Nanobody design against a Sel1 repeat family protein

The target was a Sel1 repeat family protein from Alphaproteobacteria: MLYGSKSGLDTEESVVYNFNQLERRAKDLIKAGRSADAIKIYLFMADGDQSLDGGYLGERLGICYEAIGDLHAAKYWYGRAVEENPDVRLASAEARVRLGEVSIHDIVDLAGK

The starting nanobody, numbered sequentially like the target, was: QVQLVESGGGSVQAGGSLRLSCAASGRTSSITSVAWFRQAPGKERENVAVIRLDKGMIYYAESVKGRFTISRDNAKNTVYLQMNSLKPEDTAVYYCAAKESPRGSFRRERNYSYWGQGTQVTVSS

Folding the sequences together gives this model.
């Protein structure tokens, strides 16, 4: 009888997330060897922030994905970190080289020259 | 375009409280975050707190964490900064700022397009 009306229910929700607390929790998860769970937190923090907090969140995601062995995702996120702040995200740039990332620009230049 | 008006500044003794308001008017639907910045005499302007309006994510500078609370009233297009346990070091001109783009860090002043005129907060020992 009521199955068609639950989309109209008014619910008051006041959950507020604190960036400082999320950051601490994610770092603790990494130290505990739970980088997969830290990824969930960092992705939540990054949602709606195209800058990835000046690339910081991209670098943290790269570290987490590398730790769990997803090197494709790790390379992607290190790349996003460098794009956002190349002068500061030097560790991300070094990680891309370590992981052997080849940019599409490099591939196209080799093929078209 | 967006107009921001701060209010609620003033003088208090150390340990006291103040509540700042930032009332927004104009085309406010495009705003993605509101932040408070402050500038003490002889210092660079610094971020104090941020609220992302696209979700309930907040940030505080370490120097104010646990003492300041940022909040909003969507119906009034107003963001508040509740400042408790005030110290003389909190003396500054406080600015409200609004950001339209999701691009750029929410914590850097250069990414904020609209600014209030500032309100003075003075904390005496």
């Amino acid at each position: 009888m009521l199955y068609g009306s639950k989309s109209g229910l008014d619910t008051e929700e006041s959950v507020v997330y604190n960036f400082n607390q999320l950051e601490r929790r994610a770092k603790d998860l990494i130290k505990a060897g739970r980088s997969a769970d830290a990824i969930k937190i960092y992705l939540f923090m990054a949602d709606g922030d195209q800058s990835l907090d000046g690339g910081y969140l991209g670098e943290r995601l790269g570290i987490c994905y590398e730790a769990i062995g997803d090197l494709h995702a790790a390379k992607y996120w290190y790349g996003r970190a460098v794009e956002e702040n190349p002068d500061v995200r030097l560790a991300s740039a070094e990680a891309r080289v370590r992981l052997g990332e080849v940019s599409i620009h490099d591939i196209v230049d080799l093929a078209g020259k | 375009q967006v107009q921001l008006v701060e209010s609620g500044g003033g003088s208090v003794q150390a340990g006291g409280s103040l509540r700042l308001s930032c009332a927004a008017s104009g085309r406010t639907s495009s705003i993605t975050s509101v932040a408070w910045f402050r500038q003490a005499p002889g210092k660079e302007r610094e971020n104090v707190a941020v609220i992302r309006l696209d979700k309930g994510m907040i940030y505080y500078a370490e120097s104010v964490k646990g003492r300041f609370t940022i909040s909003r009233d969507n119906a009034k297009n107003t963001v508040y900064l509740q400042m408790n346990s005030l110290k003389p070091e909190d003396t500054a001109v406080y600015y409200c700022a609004a950001k339209e783009s999701p691009r750029g860090s929410f914590r850097r002043e250069r990414n904020y397009s609209y600014w209030g005129q500032g309100t003075q907060v003075t904390v005496s020992s």

All structures and binding effects described here were predicted by computation, and none was measured.

The first design modeled P102S in the binder's CDR3, and it appeared to leave binding about the same. The starting nanobody had no reliably placed complex, so there were no earlier contacts to compare. The new serine formed a hydrogen bond to target Q50, but this brought no clear gain, and the starting sequence remained the reference, the best design so far.

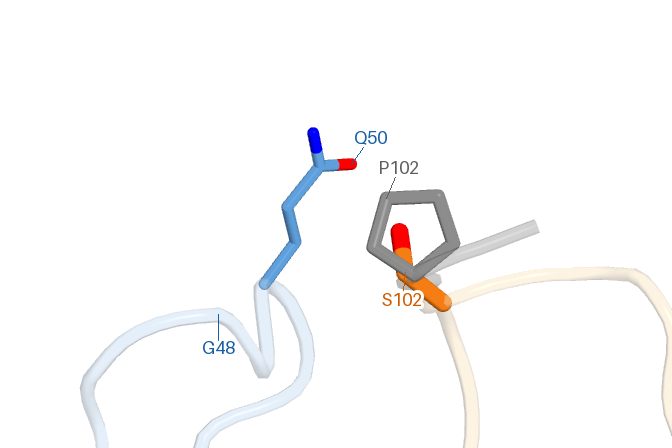
Binder mutation P102S near target G48 and Q50, with the old side chain in gray, the new one in orange and target residues in blue. These views use one predicted model apiece and draw its polar contacts as dashes; the description keeps to bonds found in a majority of the models.

What G56N in CDR2 did to predicted binding was strengthen it. The nanobody now had a defined position, with N56 hydrogen bonding to the backbone of target V15, packing against V16 and pairing backbone to backbone with Y17. Glycine is flexible and has no side chain, so the asparagine probably both steadied the loop and gave it a polar anchor. This design became the reference.

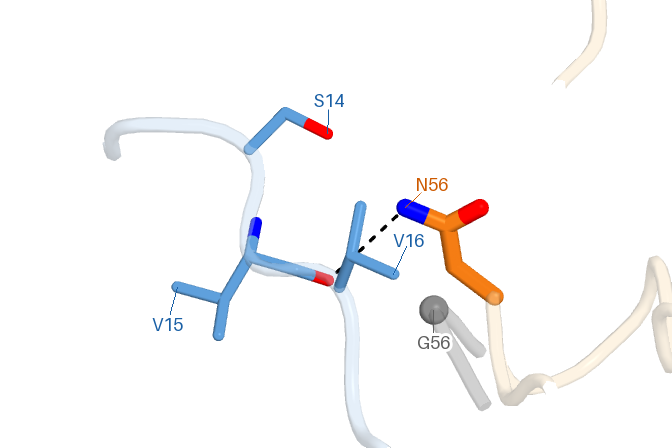
Binder mutation G56N beside target S14, V15 and V16.

For N56S with P102L, predicted binding was lower. In the reference, binder N56 had engaged target V15, V16 and Y17, and binder P102 had rested against Q50. After the mutations, the complex could no longer be modeled with confidence. Losing the asparagine was a plausible cause, but the two effects could not be separated, and neither mutation was kept.

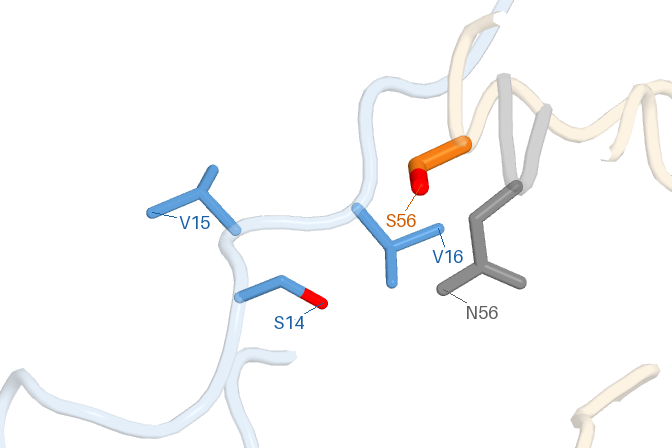
Binder mutation N56S beside target S14, V15 and V16.

When I58V was made in CDR2, predicted binding went up. Like the isoleucine, the valine packed against target V16 and N18 and formed backbone hydrogen bonds with Y17 and F19. Both residues are beta-branched and suit such strand-like pairing. The contacts did not explain the gain, especially as binder K55 lost its hydrogen bond to the backbone of target F44. V58 joined the reference.

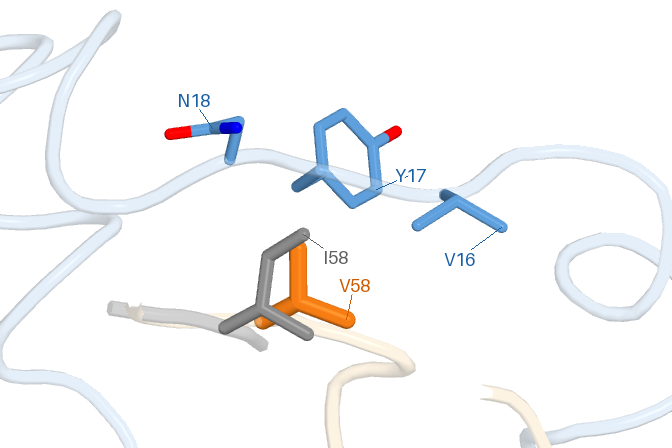
Binder mutation I58V beside target V16, Y17 and N18.

The next design modeled D54K, also in CDR2, and it appeared to enhance binding. The aspartate had only grazed target D47 and G48, and the lysine made no lasting contact, but binder K55 regained its bond to the target F44 backbone. Replacing a negative charge near the acidic D47 may have relieved repulsion. K54 was carried forward.

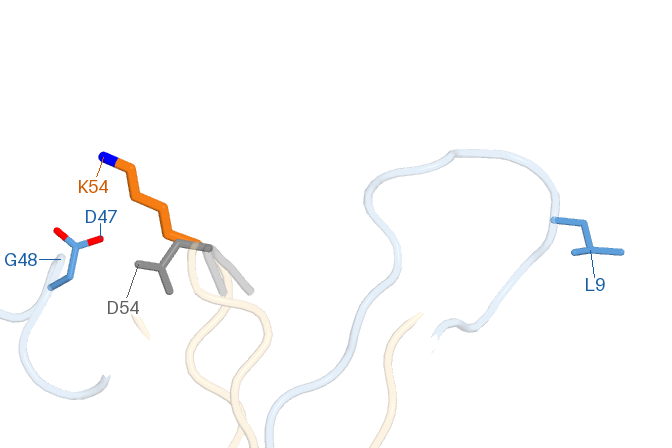
Binder mutation D54K with target L9, D47 and G48.

What K55N did to predicted binding was weaken it greatly. The lysine had packed against target F44, hydrogen bonded to its backbone and formed a salt bridge with D47. Asparagine kept both F44 contacts but had no charge for the bridge. Binder K54 took up a bridge to D47 and binder M57 gained packing on target M45, yet these did not compensate, suggesting that the position of the charge mattered. The reference kept K55.

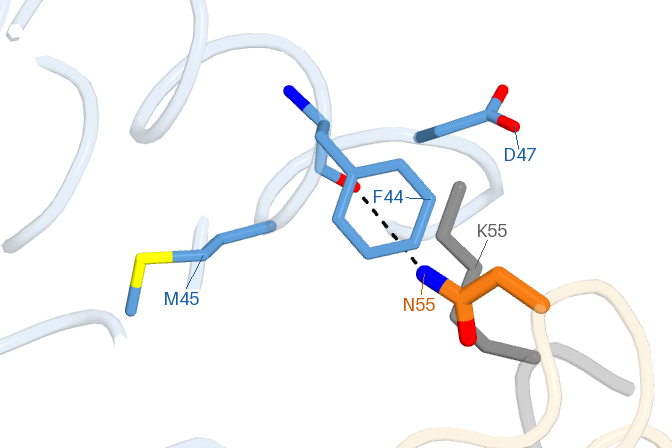
Binder mutation K55N beside target F44, M45 and D47.

For R107N in CDR3, predicted binding was much lower. The arginine had formed a salt bridge with target D53, whereas the short, neutral asparagine held no contact. The nanobody shifted, and binder S105 exchanged its hydrogen bond and packing with D53 for bonds to the backbone of target D53 and G54. The bridge seemed to help hold CDR3 in place, and R107 stayed.

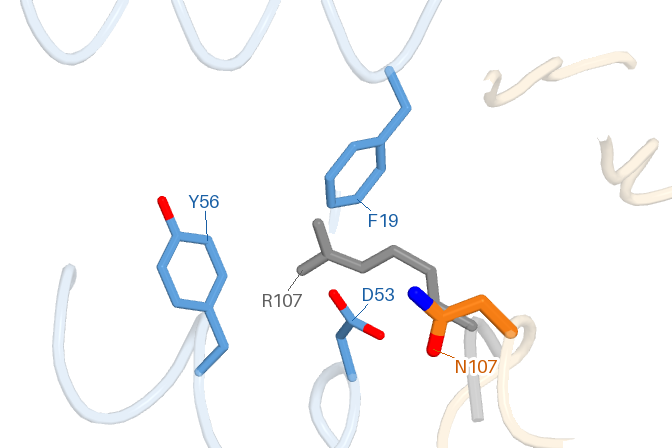
Binder mutation R107N near target F19, D53 and Y56.

When N56K and V58S were made together, predicted binding went down sharply. Both positions kept their backbone pairing with the target, but position 56 lost its bond to V15, position 58 lost its packing on N18, and neither still packed on V16. Binder R52 also lost its bonds to the backbone of target M45 and D47. Backbone pairing alone appeared insufficient, although neither mutation could be blamed individually. Both were dropped.

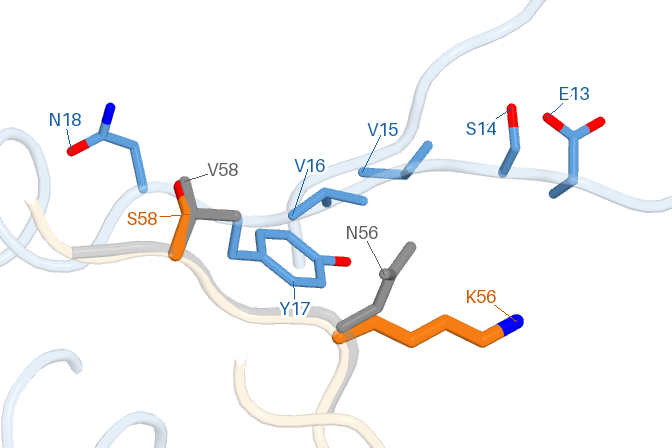
Binder mutations V58S and N56K along target residues E13 to N18.

Another design modeled V34M in CDR1 with S101P in CDR3, and it appeared to enhance binding. Neither position held a steady target contact before or after, so the contacts offered no explanation. Methionine might have improved internal packing, or proline might have stiffened the loop, but neither was tested alone. Both entered the reference.

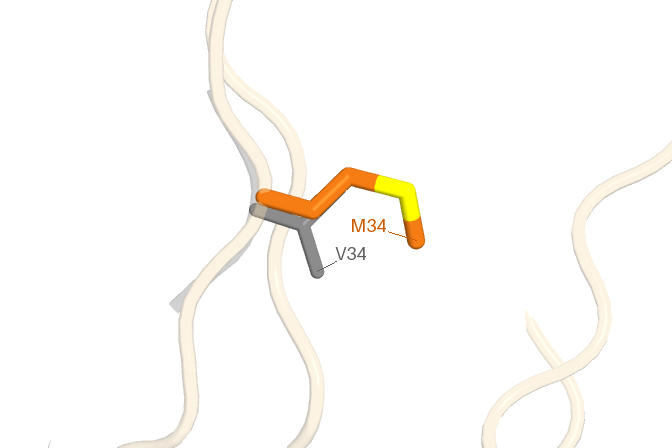
Binder mutation V34M, with no target residue close enough to be drawn.

What F106P in CDR3 did to predicted binding was leave it roughly as it was. The phenylalanine had packed against target F19 and D53 and made a hydrogen bond to D53 through its own backbone. Proline, which lacks a backbone NH, retained only the D53 packing. Either the lost contacts contributed little or a stiffer loop offset them. The reference kept F106.

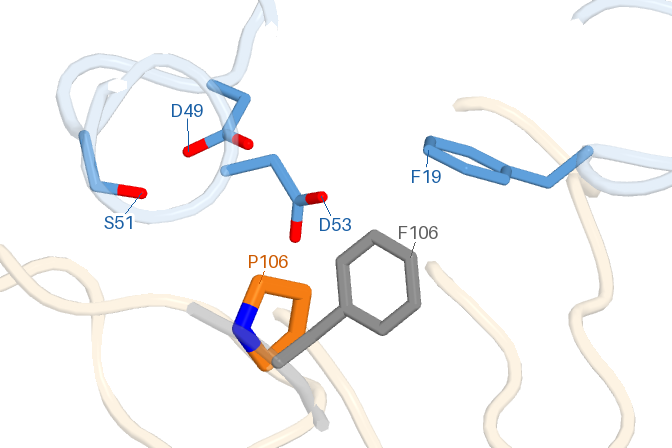
Binder mutation F106P among target F19, D49, S51 and D53.

For S105V, one residue earlier in CDR3, predicted binding was far lower. The serine had hydrogen bonded to target D53 and packed against it, while the valine merely brushed D53 and G54. A small hydroxyl suits a carboxylate, and a branched hydrocarbon cannot replace that bond, which probably explained the loss. S105 was retained.

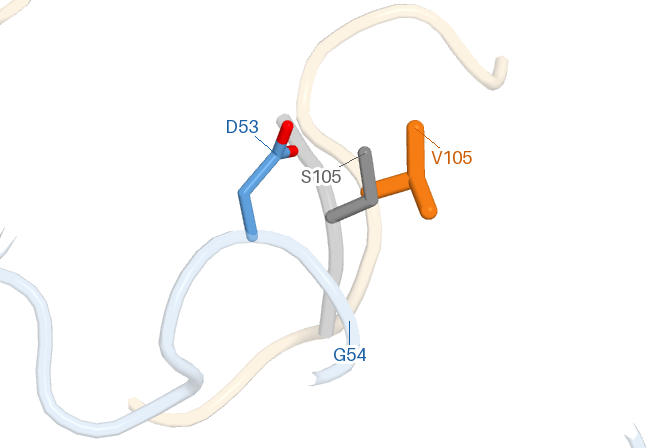
Binder mutation S105V beside target D53 and G54.

When N56H was made, predicted binding went down. Histidine preserved the backbone pairing with target Y17 but lost the bond to V15 and the packing on V16, and new packing of binder K55 on target D47 did not make up for it. This single mutation suggested that polarity was not enough here and that the size and geometry of asparagine mattered. N56 stayed.

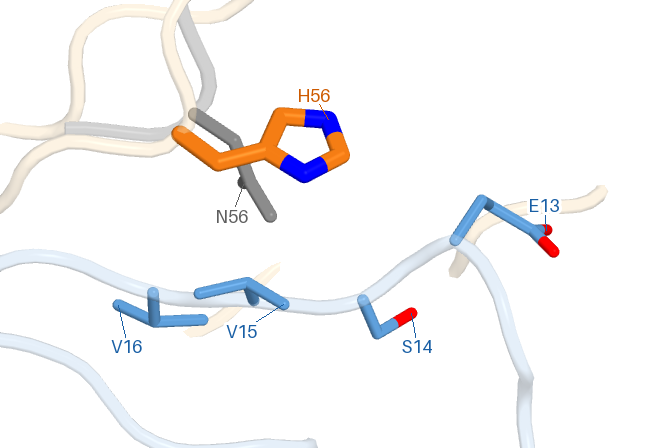
Binder mutation N56H beside target E13, S14, V15 and V16.

A further design modeled E109P in CDR3, and it appeared to leave binding essentially unaffected. Neither glutamate nor proline made a persistent contact with the target, consistent with a tolerant position outside the interface. The reference was unchanged.

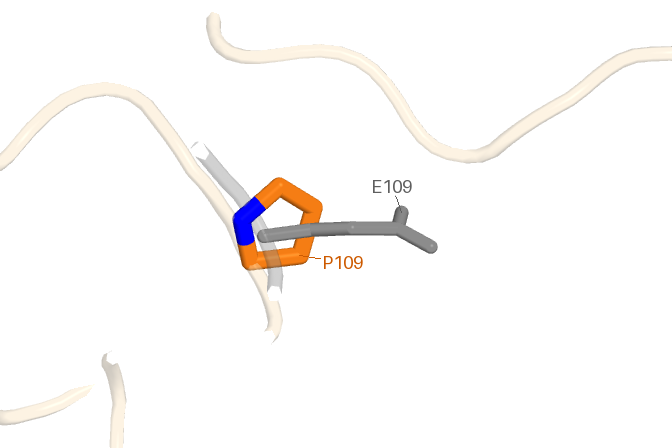
Binder mutation E109P, with no target residue near enough to be drawn.

What K55N did to predicted binding, now in the reference containing M34 and P101, was again weaken it greatly. This time the asparagine lost the hydrogen bond and packing with target F44 as well as the D47 salt bridge, and only skimmed V15, Y17 and D47. Binder N56 also lost its bond to V15. The missing bridge at position 55 was common to both K55N designs, making it the likeliest cause. The lysine was kept.

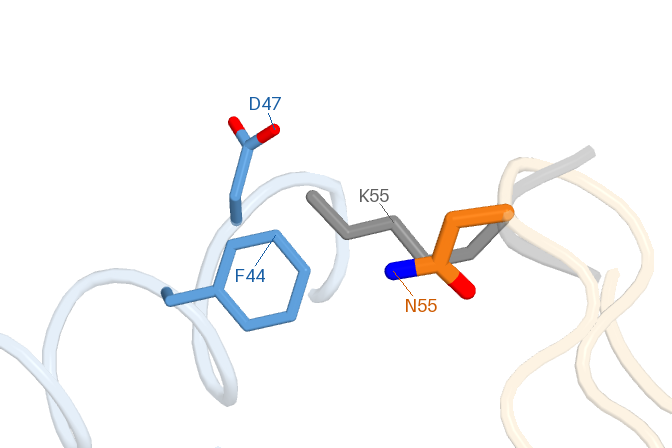
Binder mutation K55N near target F44 and D47.

For R107S, predicted binding was lower. In this reference the arginine both bridged to target D53 and packed against F19, and serine maintained neither contact. Like asparagine before it, serine was short and neutral, which pointed to a need for reach and positive charge. R107 remained.

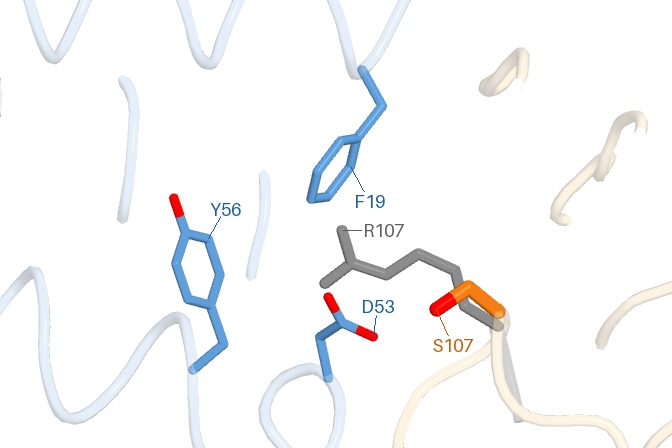
Binder mutation R107S near target F19, D53 and Y56.

When M57I was made in CDR2, predicted binding fell steeply. Methionine had packed among target Y17, F19, L22 and F44, but isoleucine reached only F19 and F44. Binder K55 lost its bond to the F44 backbone, and binder N56 lost its contacts with V15 and V16. Both side chains are hydrophobic, so shape was the probable issue, with flexible methionine fitting where a branched residue disturbed its neighbors. M57 was retained.

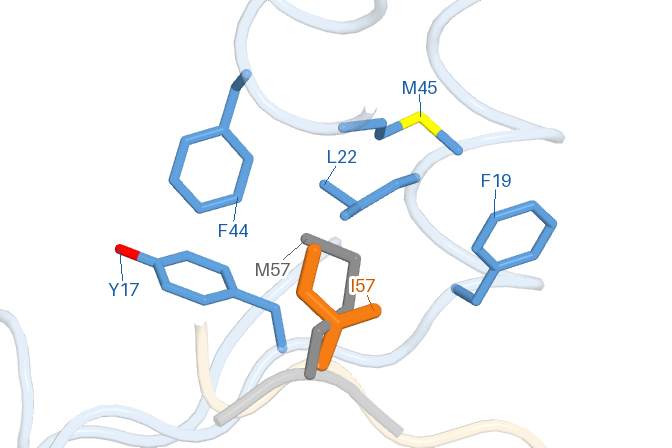
Binder mutation M57I among target Y17, F19, L22, F44 and M45.

The design that modeled Y59H in CDR2 together with R107S appeared to impair binding severely. Histidine kept the tyrosine's packing on target F19 but exchanged packing on N20 for a hydrogen bond. S107 again lost the D53 bridge and F19 contact, and binder F106 moved from F19 to target D49. The drop was larger than for R107S alone, suggesting that Y59H added a cost, at least in this combination. Neither was kept.

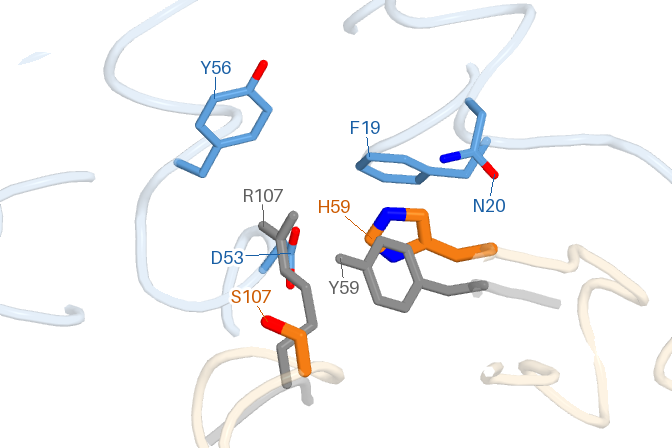
Binder mutations Y59H and R107S with target F19, N20, D53 and Y56.

The best design overall carried V34M, D54K, G56N, I58V and S101P. It had a confidently modeled interface and was predicted to bind far better than the starting nanobody.

Its sequence was: QVQLVESGGGSVQAGGSLRLSCAASGRTSSITSMAWFRQAPGKERENVAVIRLKKNMVYYAESVKGRFTISRDNAKNTVYLQMNSLKPEDTAVYYCAAKEPPRGSFRRERNYSYWGQGTQVTVSS

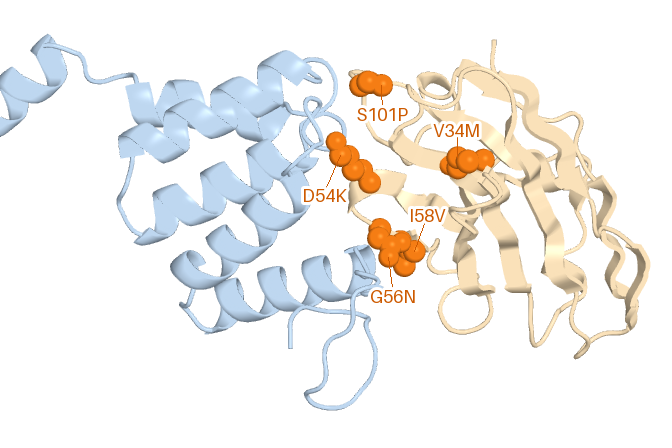
The whole final complex, with the target in pale blue, the binder in pale orange and side chains that differ from the start as orange spheres.

For this target, the predictions favored a CDR2 that paired with the backbone at target Y17 and F19 and added well-fitted side chains. These were asparagine at binder 56 for target V15 and V16, valine at 58 for V16 and N18, flexible methionine at 57 for the patch of Y17, F19, L22 and F44, and probably tyrosine at 59 for F19 and N20. Near target D47 they favored lysine at binder 55 and lysine over aspartate at 54, while binder R52, never varied, bonded to the backbone of M45 and D47. At target D53 they favored a small hydroxyl at binder 105 and a long, positive side chain at 107. Binder positions 102, 106 and 109 each tolerated a substitution, and M34 with P101 helped as a pair without steady target contact. The predictions argued against removing the charge at 55 or 107, replacing the asparagine at 56, or placing a branched hydrophobic residue at 57 or 105.